# A nanobody against a LytTr domain protein from Dyadobacter

The surface this nanobody covers is a stretch of β-strand, together with the short helices, loops and C-terminal tail around it. It belongs to a LytTr DNA-binding domain-containing protein from Dyadobacter. Nothing here is measured in a laboratory: every structure and every effect on binding is a computational prediction.

Target sequence: MHPKTSSFARMIDISKKIPLRNKGKLEYLPIENVEHIEAARNYSIIHALNGTNWVSSKTLQAFDDLLNPSSQFLRLHRSYLVNLSLIVDCFYENDSFVVLLRNQKKIRVARRHIKRVRSTVMNVNCT

Starting nanobody: QVQLQESGGGLVQAGGSLRLSCAASGRTFSDLDMGWFRQAPGKEREFVAAIAGDIDYTKYVDSVKGRFTISRDNSKNTVYLEMNSLKPEDTAVYYCGAQEPTGGLISLIKNYDYWGQGTQVTVSS

Here is the predicted structure of the unmutated complex.
Amino acid sequence: MHPKTSSFARMIDISKKIPLRNKGKLEYLPIENVEHIEAARNYSIIHALNGTNWVSSKTLQAFDDLLNPSSQFLRLHRSYLVNLSLIVDCFYENDSFVVLLRNQKKIRVARRHIKRVRSTVMNVNCT
Amino acid sequence: QVQLQESGGGLVQAGGSLRLSCAASGRTFSDLDMGWFRQAPGKEREFVAAIAGDIDYTKYVDSVKGRFTISRDNSKNTVYLEMNSLKPEDTAVYYCGAQEPTGGLISLIKNYDYWGQGTQVTVSS
């Protein structure tokens, strides 16, 4: 497809920034400044390092697909996609495997993802 | 750039206490994660304790929990390791390290970009 990916996909690929609307104005968020993205009903909430949030009509899967080539993001849950660089710690808590982020949020890793998430976190941070 | 200088090491009897200090100079200290690592003779450098710069969070290796306490004083650009109930197996060179808050897990040695030169701690039996 020449250049036939959606305008959204092409923008991320070229600039390494996500185009986002804030109060009607178009803003650009560098990928490295994204802490995590969460699914909320029919939309996604993009959480930045500085605590600012944006709402996007794109699904979490759309962000996962577009950000996957960067190897900077990890899907923890059907509802959570997180920046690997911003994981402070991870550990078991009451039979759940949790990831602690820089904003002090704890995100439970879905059971079917635990093996993959542990492998990815340890491999990236160990090598 | 950040420069780190450890102090406070020495010889102590088992059961004794020491307080290590790591003074940081250069750029702003307040957002860096700070960690203590140690290397015993013939062993790899291993994680001991870390304190996040941007959130209220500390982590310890299991073997020192309840005996060691990490803390920081941003007004002095200094991180401390209070070591109590010392054991001969705590004998090592102790290194202070720092990482950017985007450096990942605070317990992984490879994530630390800045290092001090180390201070010797020897615990006699």

Numbering runs sequentially along each chain and follows no antibody scheme. Substitutions are always in the binder, and each variant is built on and compared with the working design, the best one so far.

## The strand and the loops that cover it

How does Y57N+P101Y compare with the working design, which for now is the starting nanobody?

Prediction: It probably binds far worse. Binder Y57, in CDR2, lies against target V88, D89 and L100 and hydrogen-bonds to D89. Binder P101, in CDR3, rests on target R102 and bonds to it through the backbone. The variant has no reliable pose. Losing a ring at one site or adding one at the other could be responsible.

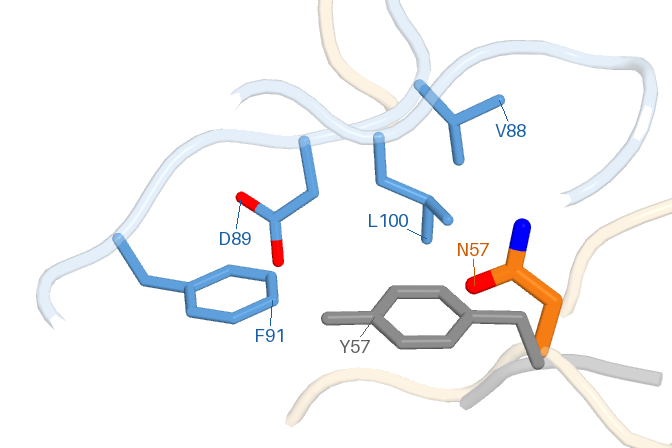
Y57N laid onto the earlier pose near target V88, D89, F91 and L100, with the old side chain gray, the new one orange and target residues blue. Here and below, any dashes link polar atoms that lie close in one sampled model; a bond that most other predictions lack is treated as absent in the text.

Should D33E+Y57R be avoided?

Prediction: Yes, modelled binding drops sharply. Binder D33, in CDR1, forms a salt bridge with target R102, and glutamate keeps the charge on a longer arm. Arginine at 57 could in principle pair with target D89, but it gives up the aromatic ring. No convincing complex emerges, and the two effects cannot be separated.

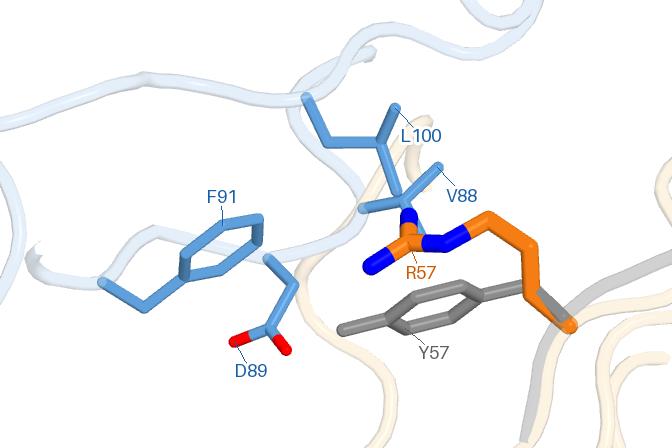
Y57R laid onto the earlier pose, with target V88, D89, F91 and L100.

How is binding affected by G104I?

Prediction: Hardly at all. Binder G104, in CDR3, makes a backbone hydrogen bond with target S85. Isoleucine replaces that with packing against target L84, S85, I87, V124 and C126. Binder G103 and K110 gain contacts, while T102 leaves target L86 and L105 stops leaning on target I87. Gains and losses seem to cancel, so glycine stays.

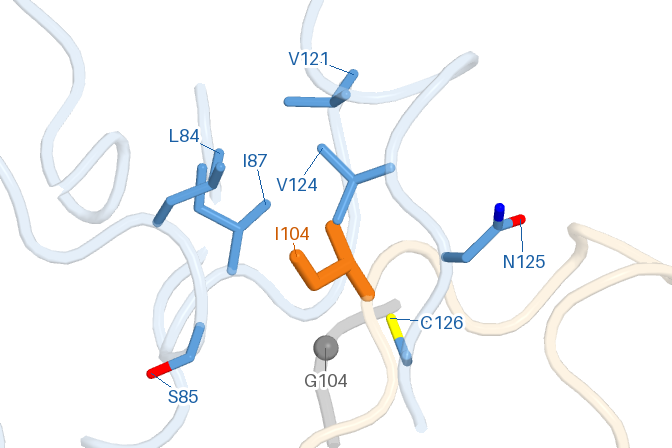
G104I among target L84, S85, I87, V124 and C126.

What does L105E+L108Q do to binding?

Prediction: It weakens computed binding severely. In CDR3, binder L105 nestles against target I87, D89 and V121, and L108 touches target N125. With both made polar, the nanobody finds no dependable pose. A carboxylate among hydrophobic residues and beside acidic D89 is a plausible cause, although L108Q may contribute.

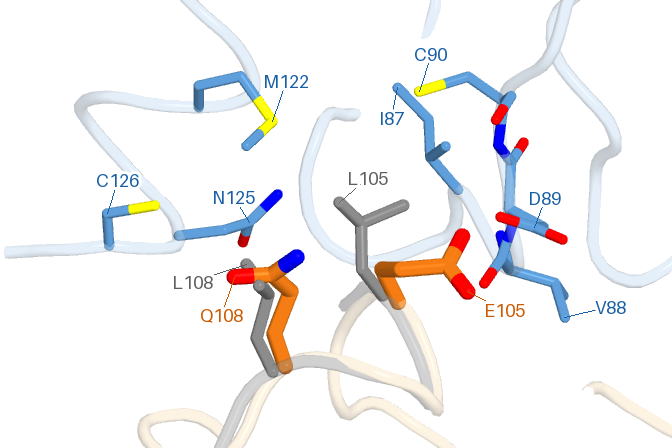
L105E+L108Q laid onto the earlier pose, near target I87, D89 and N125.

Does I55V reduce affinity for the target?

Prediction: Yes, expected affinity falls. Binder I55, in CDR2, spans target V88 and Q104. Valine, one carbon smaller, keeps Q104 but no longer reaches V88, which suggests that this hydrophobic contact needs the extra length.

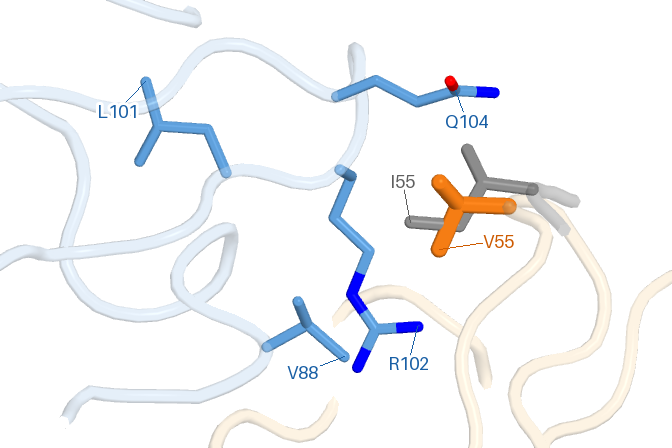
I55V beside target V88 and Q104.

Does the P101R+L105F version bind better than the working design?

Prediction: No, modelled binding is on a par. Arginine at 101 keeps the backbone bond to target R102 but loses the proline's packing there. Phenylalanine at 105 retains the leucine's contacts and adds target C90, while binder Y57 picks up target F91. A larger hydrophobic group apparently fits, but the pair brings no net gain and is not kept.

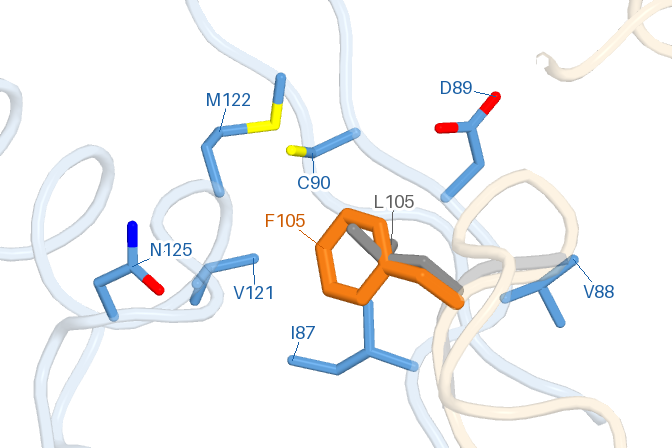
L105F among target I87, D89, C90 and V121.

How does T102N+I106T measure up to the working design?

Prediction: It probably binds less well. In CDR3, asparagine at 102 trades the threonine's contact with target L86 for a backbone hydrogen bond to target S85. Threonine at 106 keeps the backbone bond with target V88 but loses the isoleucine's packing on it. Both give up nonpolar contact, which the new bond does not appear to repay.

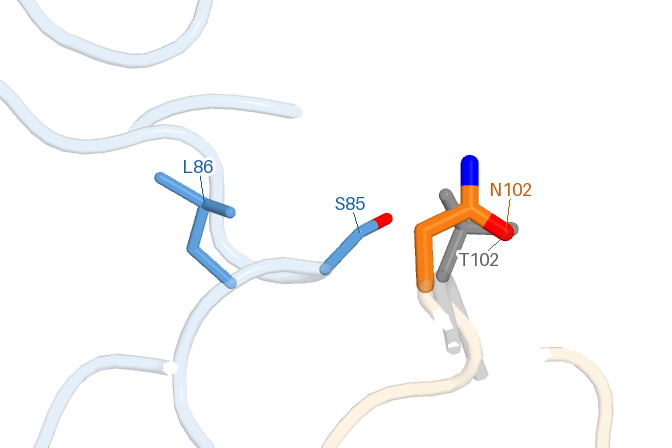
T102N next to target S85 and L86.

## Around target D89 and R102

Should Y57N by itself be avoided?

Prediction: Yes, expected binding falls steeply, and no credible pose remains. Asparagine can form hydrogen bonds, but it is probably too short to reach target D89 and cover V88 and L100 as tyrosine does. This substitution is enough to account for the first variant's result, leaving the effect of P101Y unknown.

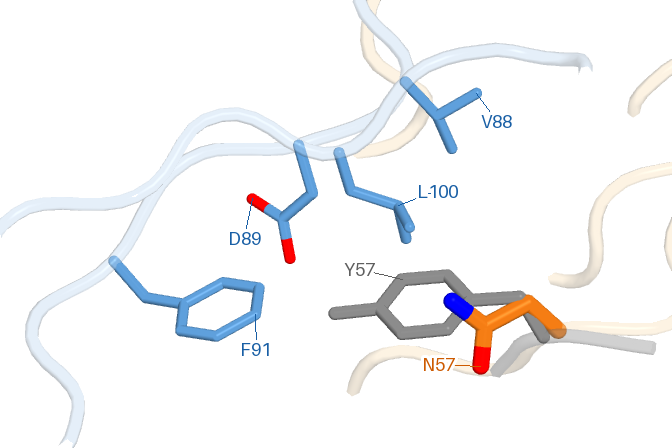
Y57N laid onto the earlier pose, with target V88, D89, F91 and L100.

How is binding affected by Y57K+G104S?

Prediction: Negatively, and the modelled nanobody docks differently. Lysine at 57 leaves the tyrosine's site around target D89, touching target M122 and hydrogen-bonding to N123 instead. Serine at 104 lacks the glycine's bond with target S85 and only grazes D89, M122 and N125. Either substitution could drive the move, and the opposite charges of lysine and D89 do not hold the original arrangement.

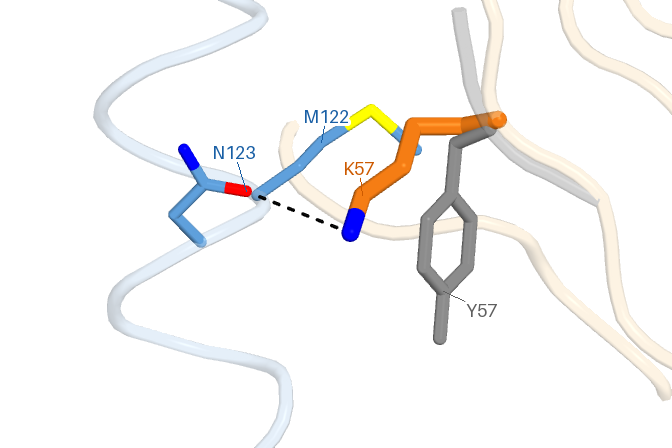
Y57K, with the old binder laid onto the new pose near target M122 and N123.

What does Y57F do to binding?

Prediction: It greatly weakens computed binding. Phenylalanine keeps the ring that covers target V88 and L100 and lacks only the hydroxyl, yet no trustworthy pose is found. The hydrogen bond to target D89 therefore seems to matter, and the ring alone is not enough.

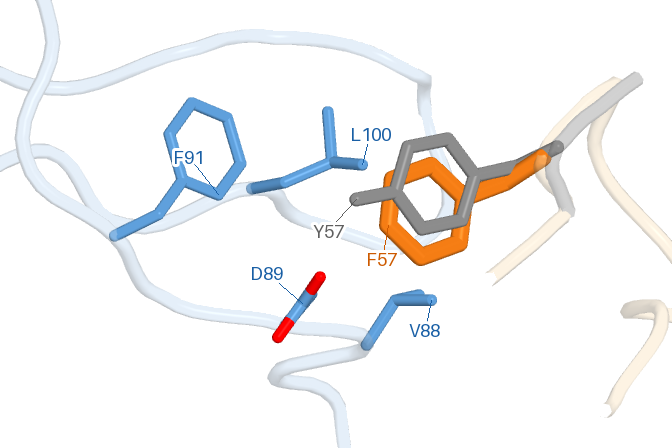
Y57F laid onto the earlier pose, with target V88, D89, F91 and L100.

Does P101G reduce affinity?

Prediction: No, expected affinity stays about where it is. Glycine loses the proline's packing on target R102 but keeps the backbone hydrogen bond, as arginine did. The proline ring evidently adds little here. With no gain from glycine, P101 remains.

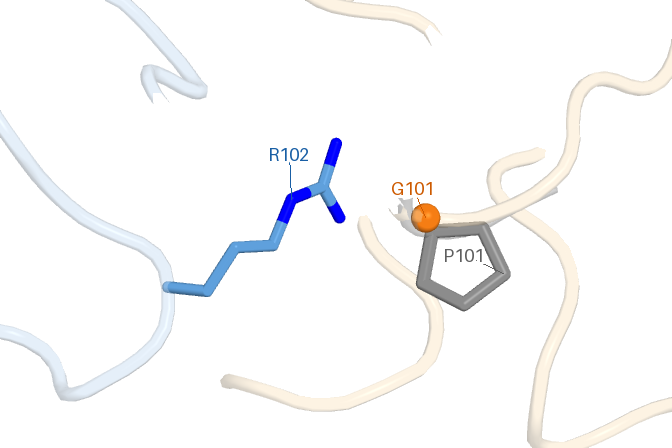
P101G beside target R102.

Does the A52P+T102G version bind better than the working design?

Prediction: Yes, modelled binding improves, and both substitutions are carried forward. Binder A52, in CDR2, has no steady target contact, and proline there just brushes target V88 and R102. Glycine at 102 gives up target L86 and lightly meets S85 and R102.

More happens nearby. Binder D54 gains packing on target R102, I55 on L100 and L105 on C90, while binder P101, G104 and L105 lose backbone hydrogen bonds. A stiffer CDR2 and a more flexible CDR3 may let the side chains settle better, but neither substitution can be credited alone.

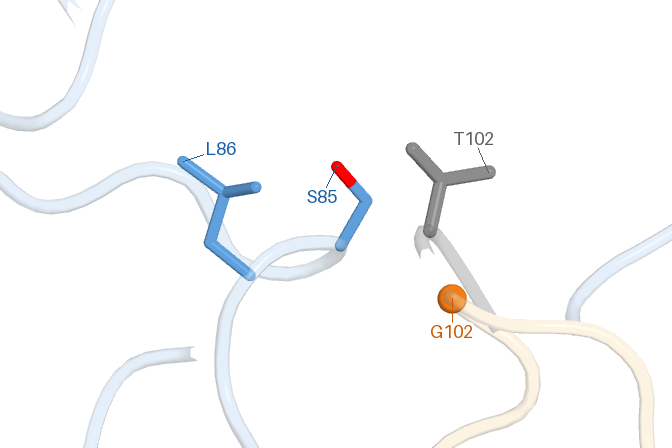
T102G next to target S85 and L86.

How does Y57G compare with this new working design?

Prediction: It probably binds far worse. Binder Y57 still hydrogen-bonds to target D89 and lies against L100. Glycine removes the whole side chain, and the complex can no longer be placed with confidence. The dependence on tyrosine appears to persist after the loop changes.

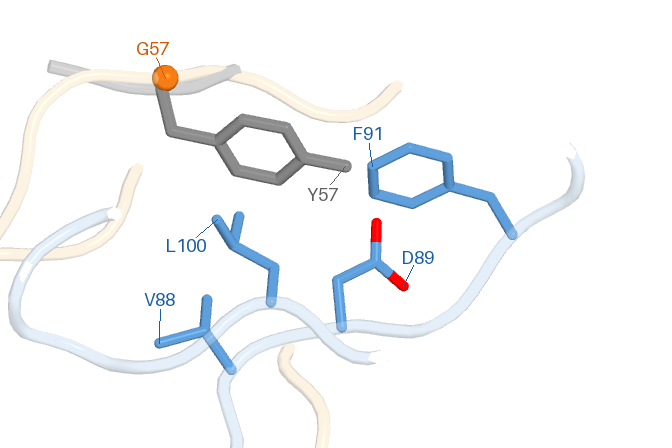
Y57G laid onto the earlier pose, with target V88, D89, F91 and L100.

## Around target I87 and V88

Should L105P be avoided?

Prediction: No, it boosts computed binding and joins the working design. Leucine at this point touches target D89, C90, V121 and M122. Proline keeps V121 and turns to L84 and I87, a wholly hydrophobic set of partners. The pose shifts: binder L108 reaches target V121, framework residue D62 touches and hydrogen-bonds to target T127, and binder I55 loses a contact with target R102. Proline may help both by fitting this patch and by restricting the shape of CDR3.

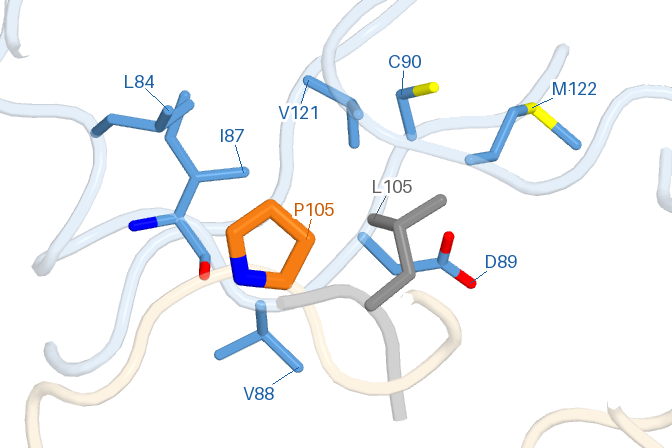
L105P among target L84, I87, D89, C90, V121 and M122.

How is binding affected by K59Y+P105T?

Prediction: Very negatively, with no reliable pose in the model. Binder K59, in CDR2, forms a salt bridge with target D89 and touches C126, and tyrosine cannot supply that charge. Threonine at 105 removes the proline ring and brings a hydroxyl to target L84, I87 and V121. Either change could explain the decline.

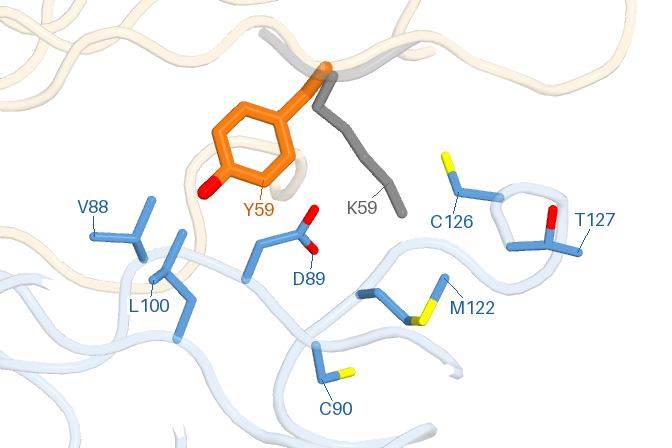
K59Y laid onto the earlier pose, near target D89 and C126.

What does G104S do to binding?

Prediction: It weakens expected binding sharply. Glycine only skims target L84, S85, I87 and R102, and serine makes similarly faint contact with I87, V88 and V121. The pose shifts, however: binder P105 loses target I87 and binder D62 loses T127, although binder I55 regains R102. Size alone is an unlikely cause, since isoleucine is tolerated here in the starting design. The reshaped loop may need glycine's backbone freedom next to P105.

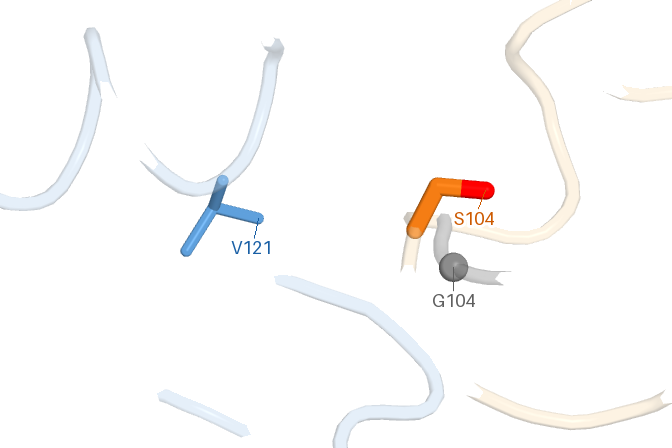
G104S, with the old binder laid onto the new pose near target V121.

Does P52I reduce affinity?

Prediction: Yes, computed affinity drops a long way. Isoleucine presses on target V88, which proline only brushes, but the pose shifts. Binder I55 and Y57 both lose V88, and Y57 also loses target F91. Unlike compact alanine or proline, the bulkier side chain seems to displace more valuable neighbours.

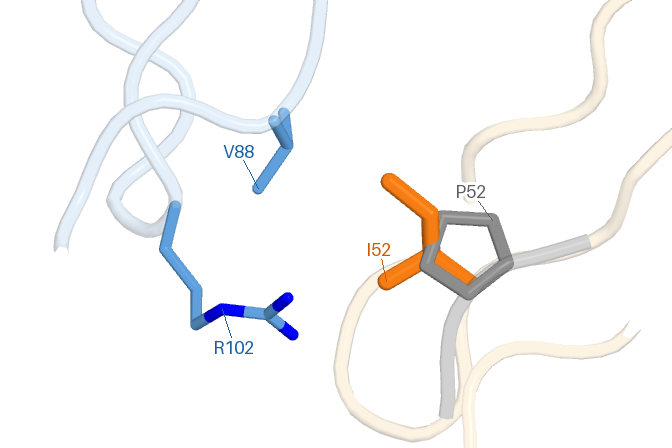
P52I, with the old binder laid onto the new pose near target V88 and R102.

## The assembled interface

The best design overall carries A52P+T102G+L105P. It is predicted to bind far better than the starting nanobody, with moderate confidence in the modelled interface.

Final nanobody: QVQLQESGGGLVQAGGSLRLSCAASGRTFSDLDMGWFRQAPGKEREFVAAIPGDIDYTKYVDSVKGRFTISRDNSKNTVYLEMNSLKPEDTAVYYCGAQEPGGGPISLIKNYDYWGQGTQVTVSS

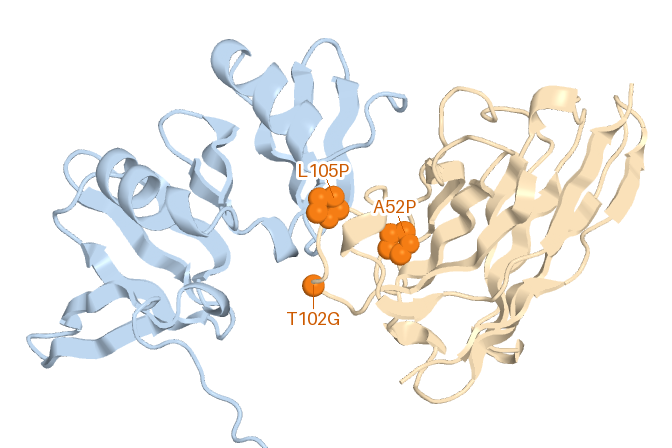
The whole final complex, with the target pale blue, the binder pale orange and the side chains that differ from the start as orange spheres.

## What this target wants

Along the strand, the predictions favor hydrophobic cover for target V88 and L100 and polar partners for D89. Binder Y57 provides both, and every variant that replaces it fares worse. Binder I55 supplies the reach to V88, I106 adds packing and a backbone bond there, and K59 pairs with D89. Acidic binder residues D33 and D54 form salt bridges with target R102. Of these positions, only 55 and 57 are tested singly.

At the hydrophobic patch of target L84, I87 and V121, the predictions favor a nonpolar residue at binder 105, best of all proline, with glycine before it. They also favor the pairing of P52 with G102, while position 101 is more forgiving. Binder framework residues F47, V61, D62 and K65 meet the target's tail from N125 to T127, though no substitution probes them.

The predictions argue against removing the ring or hydroxyl of Y57, shortening I55, adding bulk at 52 and placing serine before P105. Polar replacements at 105, 106 and 108 also look unfavorable, although each is seen only alongside another substitution.